The target was the TraK domain-containing protein from Enterobacter cloacae.

Target sequence: MSLVPQKIAPVQATLMLSRKLNNTSTSGVMPAAYNNYGGSEVKARRWEQKDNYIETIRNIMRTIALGDIPPGYSLGNLSSGVGIPNCNFRTGTDQDQIRYSFANGQYLQGSQFSVIIGVAQNTGSSTVMVDESLCTHPQLAARALWSRNTLQPGQRTEAYFVIRNIQPNEQANDSMRPKLAE

Starting minibinder sequence: FSVPLPQLMDIVRRHHRAIRRYFDSEEELDLEFYQPALALLLAAEGGSNPAADAAALIEDADKDGSGRISIRQFLDLQEEVMDEFDERIDIQQ

In silico complex, binder last:
Amino acid sequence: MSLVPQKIAPVQATLMLSRKLNNTSTSGVMPAAYNNYGGSEVKARRWEQKDNYIETIRNIMRTIALGDIPPGYSLGNLSSGVGIPNCNFRTGTDQDQIRYSFANGQYLQGSQFSVIIGVAQNTGSSTVMVDESLCTHPQLAARALWSRNTLQPGQRTEAYFVIRNIQPNEQANDSMRPKLAE
Amino acid sequence: FSVPLPQLMDIVRRHHRAIRRYFDSEEELDLEFYQPALALLLAAEGGSNPAADAAALIEDADKDGSGRISIRQFLDLQEEVMDEFDERIDIQQ
């Protein structure tokens, strides 16, 4: 049996389906509680501290590219306190064909880092090698595209943005206790 | 080398976490059940022509033409893919 058109859009379509667990629920399959499953800040911090800064970011990126959640991270919708990356500039180049969307994006919150996941699509009529360095965020630690950087007309890829969590007094207070004595 | 696509997609969706556990295993397994999912995972490699790229990767990994690869072969290919991805991550210091 050959389902050639469906087979031609194979593992990337499969990975997109896995990352869109809500979409699988719309097909009648009960999703795991993955979407709203709470994380553990302590577990995330331990996992983030196993390696240096560069390796930790690579570990985060590899984990999400494989369709998984880093240990201790929570998966949810973008919060009001974290803005999406600014990607939609008019450059006068072929990058203007690339449309970024975060409307159905994902947000993974860890201890020192969080990840914003969106989709880049070539809405033009020519093949474009996407330059994601045009996307900016004030807390940006890293950015990447998966699984491809070059998009034929209509093609999509995921866009990942690792951001440094702002350490508000609440996060610092959660990890520290008042001393009872000097 | 024909693989029933609806069966494979259903398997991948239901067993994603189980496949993940095999990546952490040091045991050598020849998993006929998981080899088609692994071949499709490899087909997601970047490039301008995913179908041709996927076919080339599957053909290279599938030395005997069975449409199957061992878990060892899968882990080697995944590491190769992830090494290439590491080079594309733009890390801000």

All structures and outcomes described here were computed, and no affinity was measured.

Introducing Ser48Tyr into the binder left its predicted affinity essentially unchanged. Neither side chain at this loop position made a stable contact with the target. The binder shifted and its His16 gained a hydrogen bond to target Asp68, but the starting design remained the parent sequence.

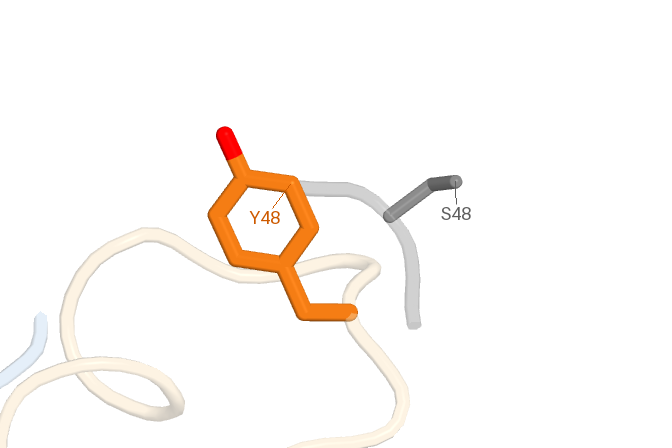
Ser48Tyr, with the old side chain in gray and the new in orange; target residues, blue in close-ups, are too distant to appear. Each close-up shows one of several predicted models, with close polar atoms joined by dashes; the discussion ignores those that don't recur across predictions.

For the Asp86Glu variant, predicted binding was about the same, and the mutation was not kept. In binder helix 5, Asp86 lay against target Arg58 and formed a salt bridge with target Arg62. Glutamate preserved the charge and both interactions despite a shift in pose.

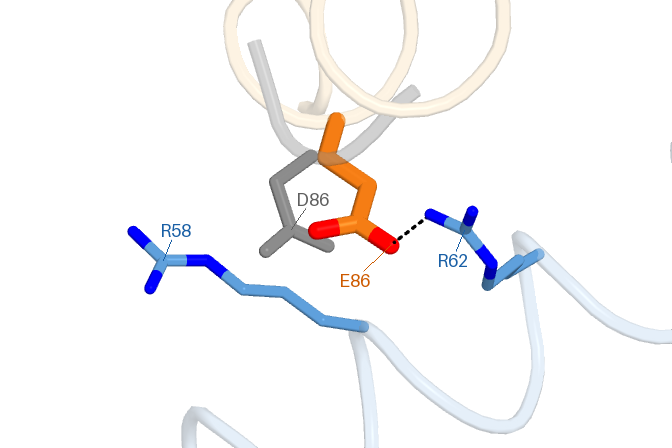
Asp86Glu with target Arg58 and Arg62.

The Ile91Leu variant was predicted to be a worse binder than the parent sequence. Ile91, in the binder's C-terminal strand, rested against target Ile54 and Ile57, whereas the variant could not be placed reliably. Because leucine is similarly sized and hydrophobic, this patch may have preferred the β-branched shape of isoleucine, which also favors strands.

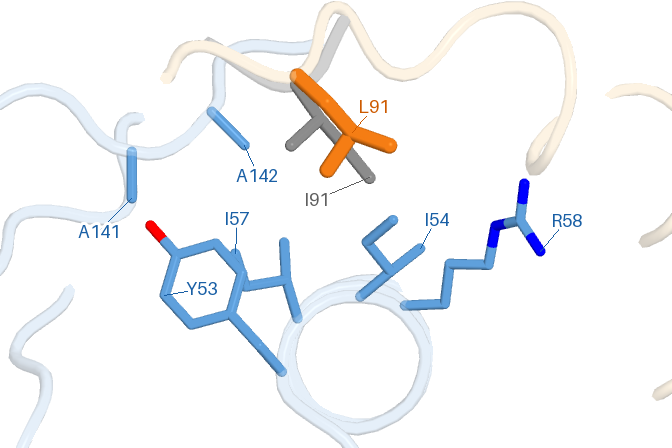
Ile91Leu with target Tyr53, Ile54, Ile57 and Arg58.

Modelled binding after Ile89Arg deteriorated sharply. Ile89, in the loop preceding the binder's strand, contacted target Arg58 and Met61, and no dependable pose emerged for the variant. Arginine probably disrupted the nonpolar packing while bringing positive charge to an already arginine-rich surface.

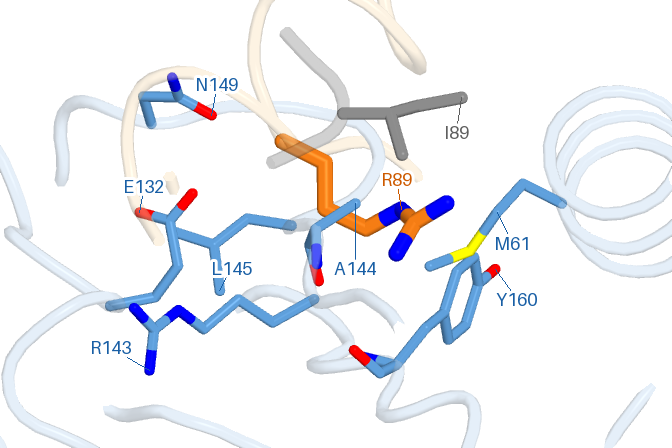
Ile89Arg overlaid on the parent pose, with target Met61, Glu132, Arg143 and Tyr160.

When the binder carried Ser2Lys, its complex was predicted to form more readily. Neither residue at this N-terminal loop position engaged the target persistently, so the benefit appeared indirect. In the altered pose, binder Pro6 met target Trp146, while binder Arg13 gained a hydrogen bond to the backbone of target Leu66 and a salt bridge with target Asp68. This variant became the parent sequence.

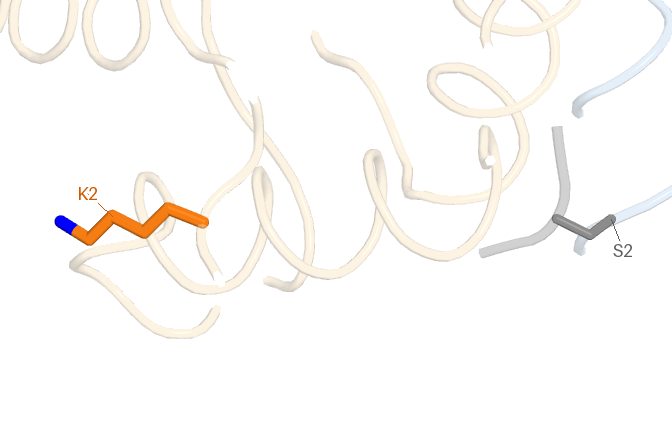
Ser2Lys, with the old binder overlaid on the new pose and no target residue nearby.

With Leu31Gln, predicted binding became weaker. This binder loop position had no lasting target contact before or after mutation. The binder moved, bringing its Leu41 and Ala44 against target Trp146, but its Pro6 left target Trp146 and Ser147 and its Arg13 lost the salt bridge with target Asp68. That exchange may have accounted for the decline.

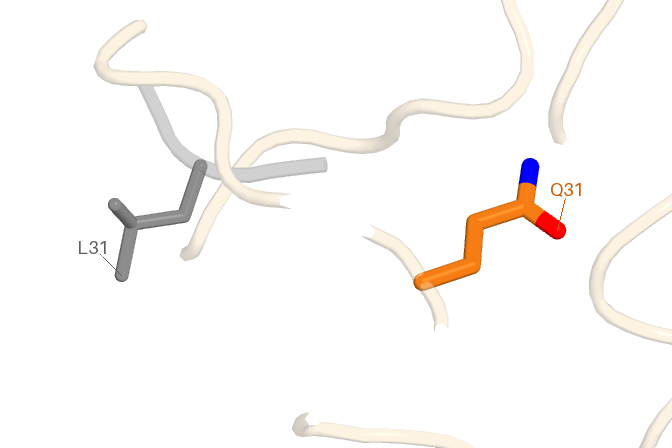
Leu31Gln, with the old binder overlaid on the new pose and no target residue in range.

Introducing Phe85Asp greatly decreased predicted affinity. From binder helix 5, Phe85 occupied a hydrophobic pocket formed by target Met61, Ala65, Ala144, Trp146 and Tyr160. The variant had no well-defined binding mode, presumably because a short, charged side chain could not fill this pocket and would be costly to bury.

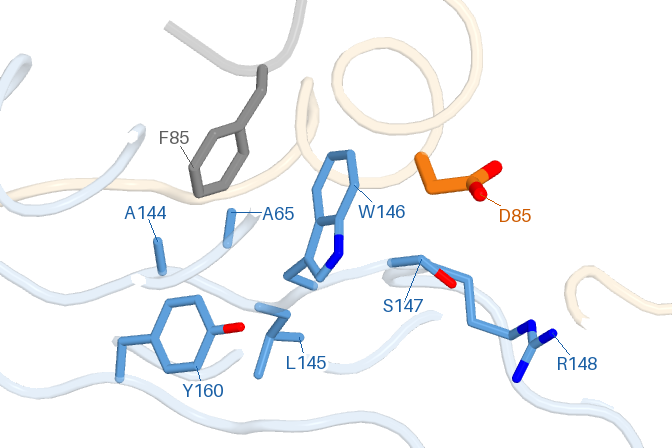
Phe85Asp overlaid on the parent pose, with target Ala65, Ala144, Trp146 and Tyr160.

For the Ala37Val variant, the computed interface was weaker. Ala37 in binder helix 3 touched target Val11, but valine held no consistent contact, and the repositioned binder also lost the packing of its Tyr22 against target Lys20. The bulkier side chain may have fitted poorly or been less suited to the helix.

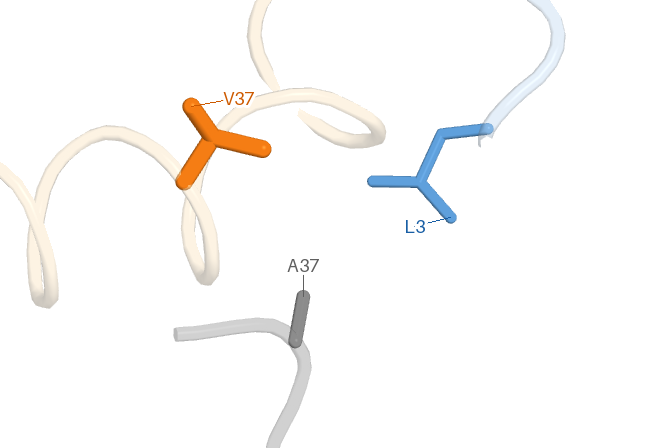
Ala37Val, with the old binder overlaid on the new pose, near target Leu3.

The Asp90Glu variant was a poorer predicted binder than the parent sequence. In the binder's strand, both residues engaged target Arg143 through backbone hydrogen bonding, packing and a salt bridge. The longer glutamate, however, approached target Glu132, suggesting repulsion. The pose also changed, trading the contacts of binder Pro6 with target Trp146 and Ser147 for packing elsewhere.

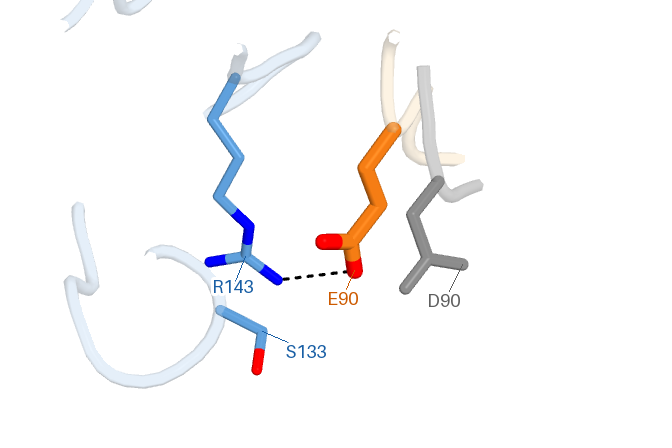
Asp90Glu with target Ser133 and Arg143.

Predicted binding after Glu79Arg deteriorated. Glu79 in binder helix 5 formed a salt bridge with target Arg62, and the mutation placed a positive charge beside that same arginine. Replacing attraction with repulsion was the likely cause, although binder Pro6 and Arg13 also lost contacts as the pose moved.

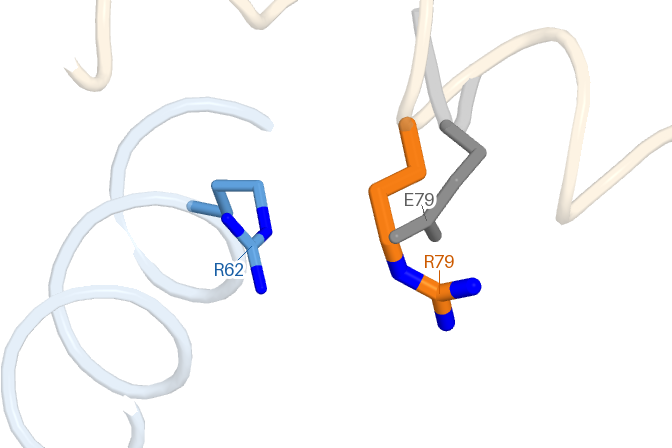
Glu79Arg with target Arg62.

When the binder carried Asp83Trp, the complex was expected to form less readily. Asp83, one turn further along helix 5, also paired with target Arg62, whereas tryptophan found no stable partner. New contacts in the shifted pose, including binder His15 with target Leu17, apparently did not offset the loss of this salt bridge and of packing by binder Pro6.

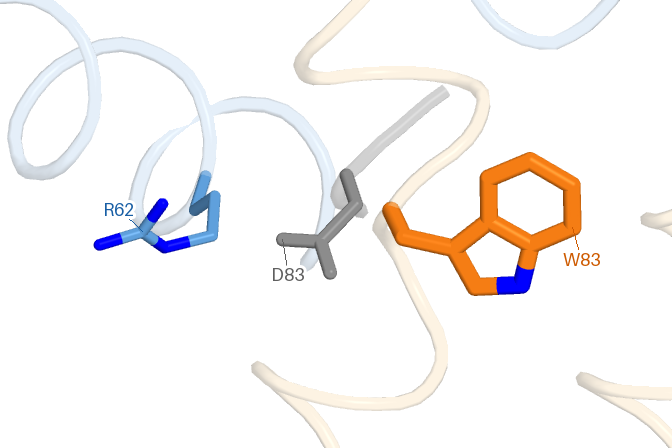
Asp83Trp with target Arg62.

With Asp86Glu, now in the Ser2Lys background, predicted binding worsened. Glutamate kept the salt bridge with target Arg62 but not the packing that aspartate made against target Arg58 and Arg62, and binder Pro6 and Arg13 again lost contacts. The mutation had been neutral in the starting design, so its cost may have come from disturbing the pose adopted after Ser2Lys.

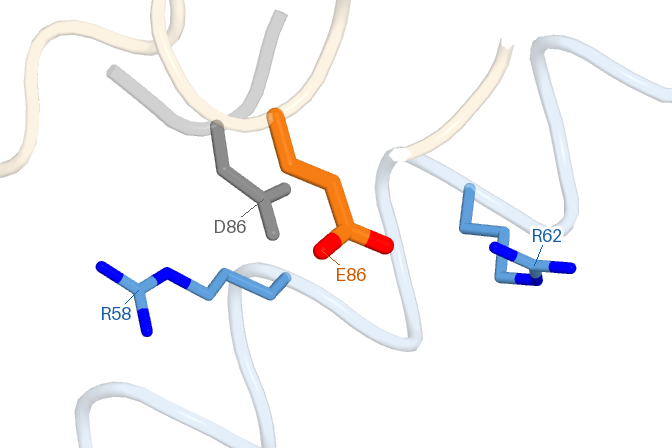
Asp86Glu with target Arg58 and Arg62.

Introducing Tyr34Asn greatly increased predicted affinity. Tyr34, in a binder loop, only grazed target Lys7, and asparagine made no sustained contact, so local interactions did not explain the gain. Removing the ring may have let the binder settle differently. In helix 1, its Met9 now lay against target Trp146 and Ser147, and its Asp10 hydrogen-bonded to that serine. Binder Pro6 left target Trp146, and binder Arg13 gave up its polar bonds to target Leu66 and Asp68. The variant, carrying Ser2Lys and Tyr34Asn, became the parent sequence.

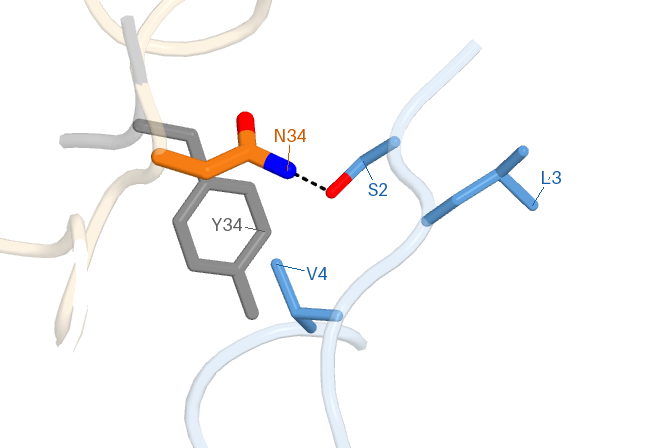
Tyr34Asn, with the old binder overlaid on the new pose, near target Ser2, Leu3 and Val4.

For the Gln92His variant, modelled binding was comparable, and the parent sequence was retained. Both residues at this binder strand position contacted target Leu140 and Ala141 and paired with the Ala141 backbone, an interaction that needs no particular side chain. Added contacts, including a backbone hydrogen bond to target Arg164, brought no clear benefit.

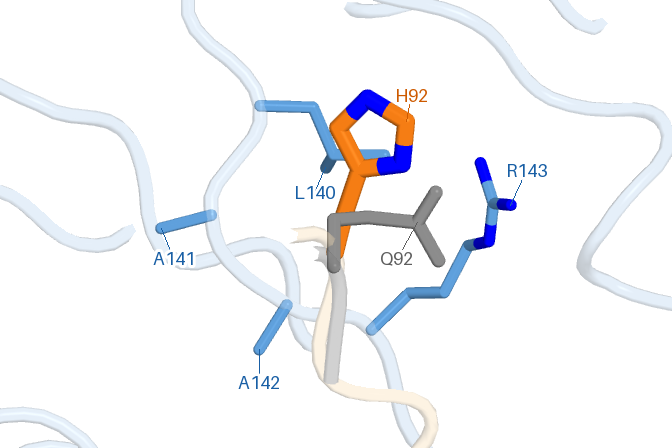
Gln92His with target Leu140, Ala141, Ala142 and Arg143.

The Met82Glu variant was predicted to bind far worse than the parent sequence. Met82 in binder helix 5 nestled among target Arg62, Leu66 and Trp146. Glutamate gained a salt bridge with Arg62 but lost the two hydrophobic partners, and binder Met9 and Asp10 disengaged from target Ser147. Nonpolar packing thus seemed more valuable here than another charge pair.

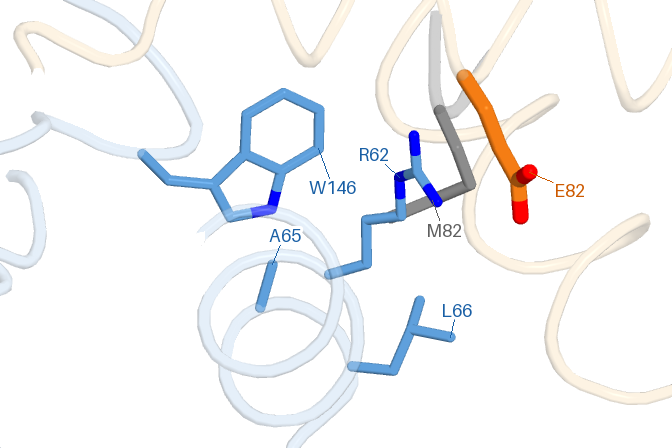
Met82Glu with target Arg62, Ala65, Leu66 and Trp146.

Predicted binding after Leu31Gln, this time with Tyr34Asn present, remained comparable. Binder Leu31 now touched target Met16. Glutamine gave up that contact, while binder Asp86 regained packing against target Arg58. Given the earlier decline, the effect appeared to depend on the surrounding pose more than on this contact. The mutation was not kept.

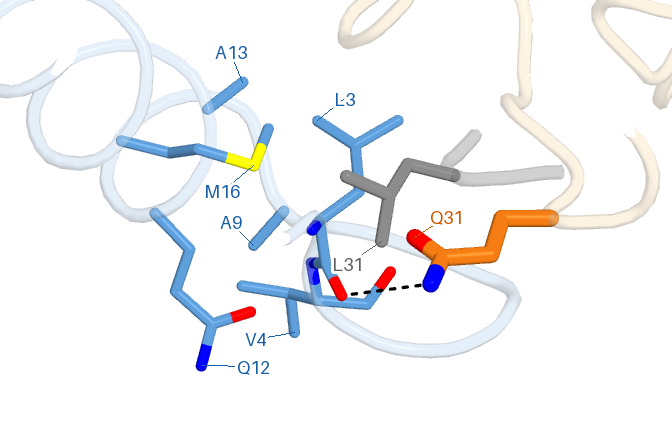
Leu31Gln with target Ala9, Gln12, Ala13 and Met16.

When the binder carried Leu31Ile, the complex was predicted to form about as readily. Isoleucine preserved the loop's contact with target Met16 and also reached target Ile8 and Ala13. Neither extending nor removing this packing mattered much in this background, suggesting a peripheral role, and the parent sequence stood.

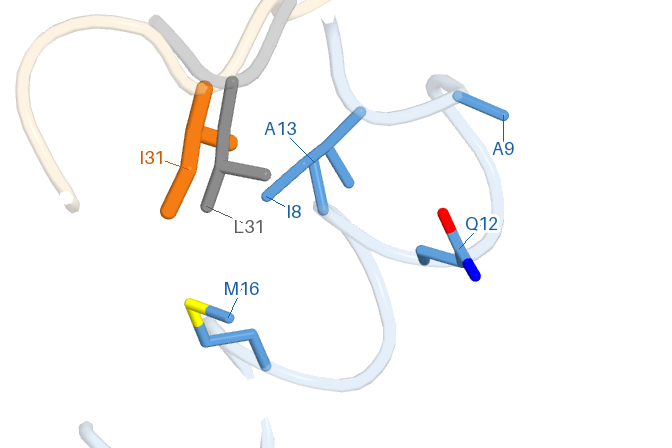
Leu31Ile with target Ile8, Ala13 and Met16.

The best design overall combined Ser2Lys and Tyr34Asn. Its interface was modelled with confidence, and it was predicted to bind far better than the starting design.

Final sequence: FKVPLPQLMDIVRRHHRAIRRYFDSEEELDLEFNQPALALLLAAEGGSNPAADAAALIEDADKDGSGRISIRQFLDLQEEVMDEFDERIDIQQ

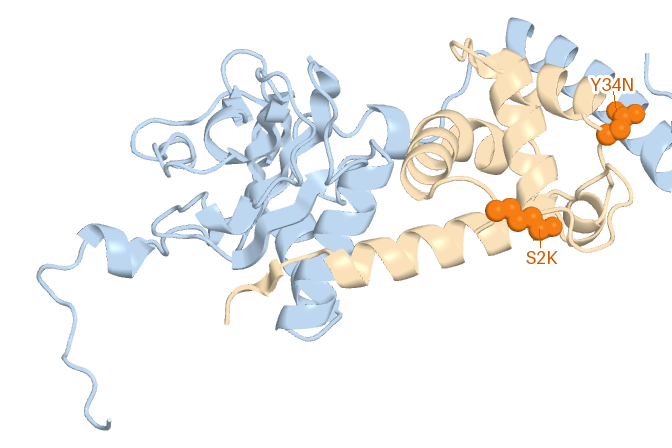
The final complex, with the target in pale blue, the binder in pale orange and the binder's Lys2 and Asn34 side chains as orange spheres.

For this target, the predictions favored a hydrophobic core built from binder helix 5 and the following loop and strand. They preferred aromatic Phe85 in the pocket around target Met61 and Trp146, nonpolar Met82 against target Leu66 and Trp146, Ile89 against target Arg58 and Met61, and β-branched Ile91 against target Ile54 and Ile57. Binder positions 90 and 92 paired with the backbone of a target strand, with aspartate preferred at 90 and either glutamine or histidine accepted at 92. Acidic residues at binder positions 79, 83 and 86 suited target Arg62, although of these only Asp86 retained its salt bridge in the final model.

The predictions also favored lysine at binder position 2 and asparagine at 34, which appeared to act indirectly by seating helix 1 against the target around Leu66, Trp146 and Ser147. They disfavored charged residues at binder positions 82, 85 and 89 most strongly, followed by a positive charge at 79, added bulk at 37 or 83, leucine at 91 and a longer acid at 90. Glutamate at 86 and glutamine at 31 were at best neutral.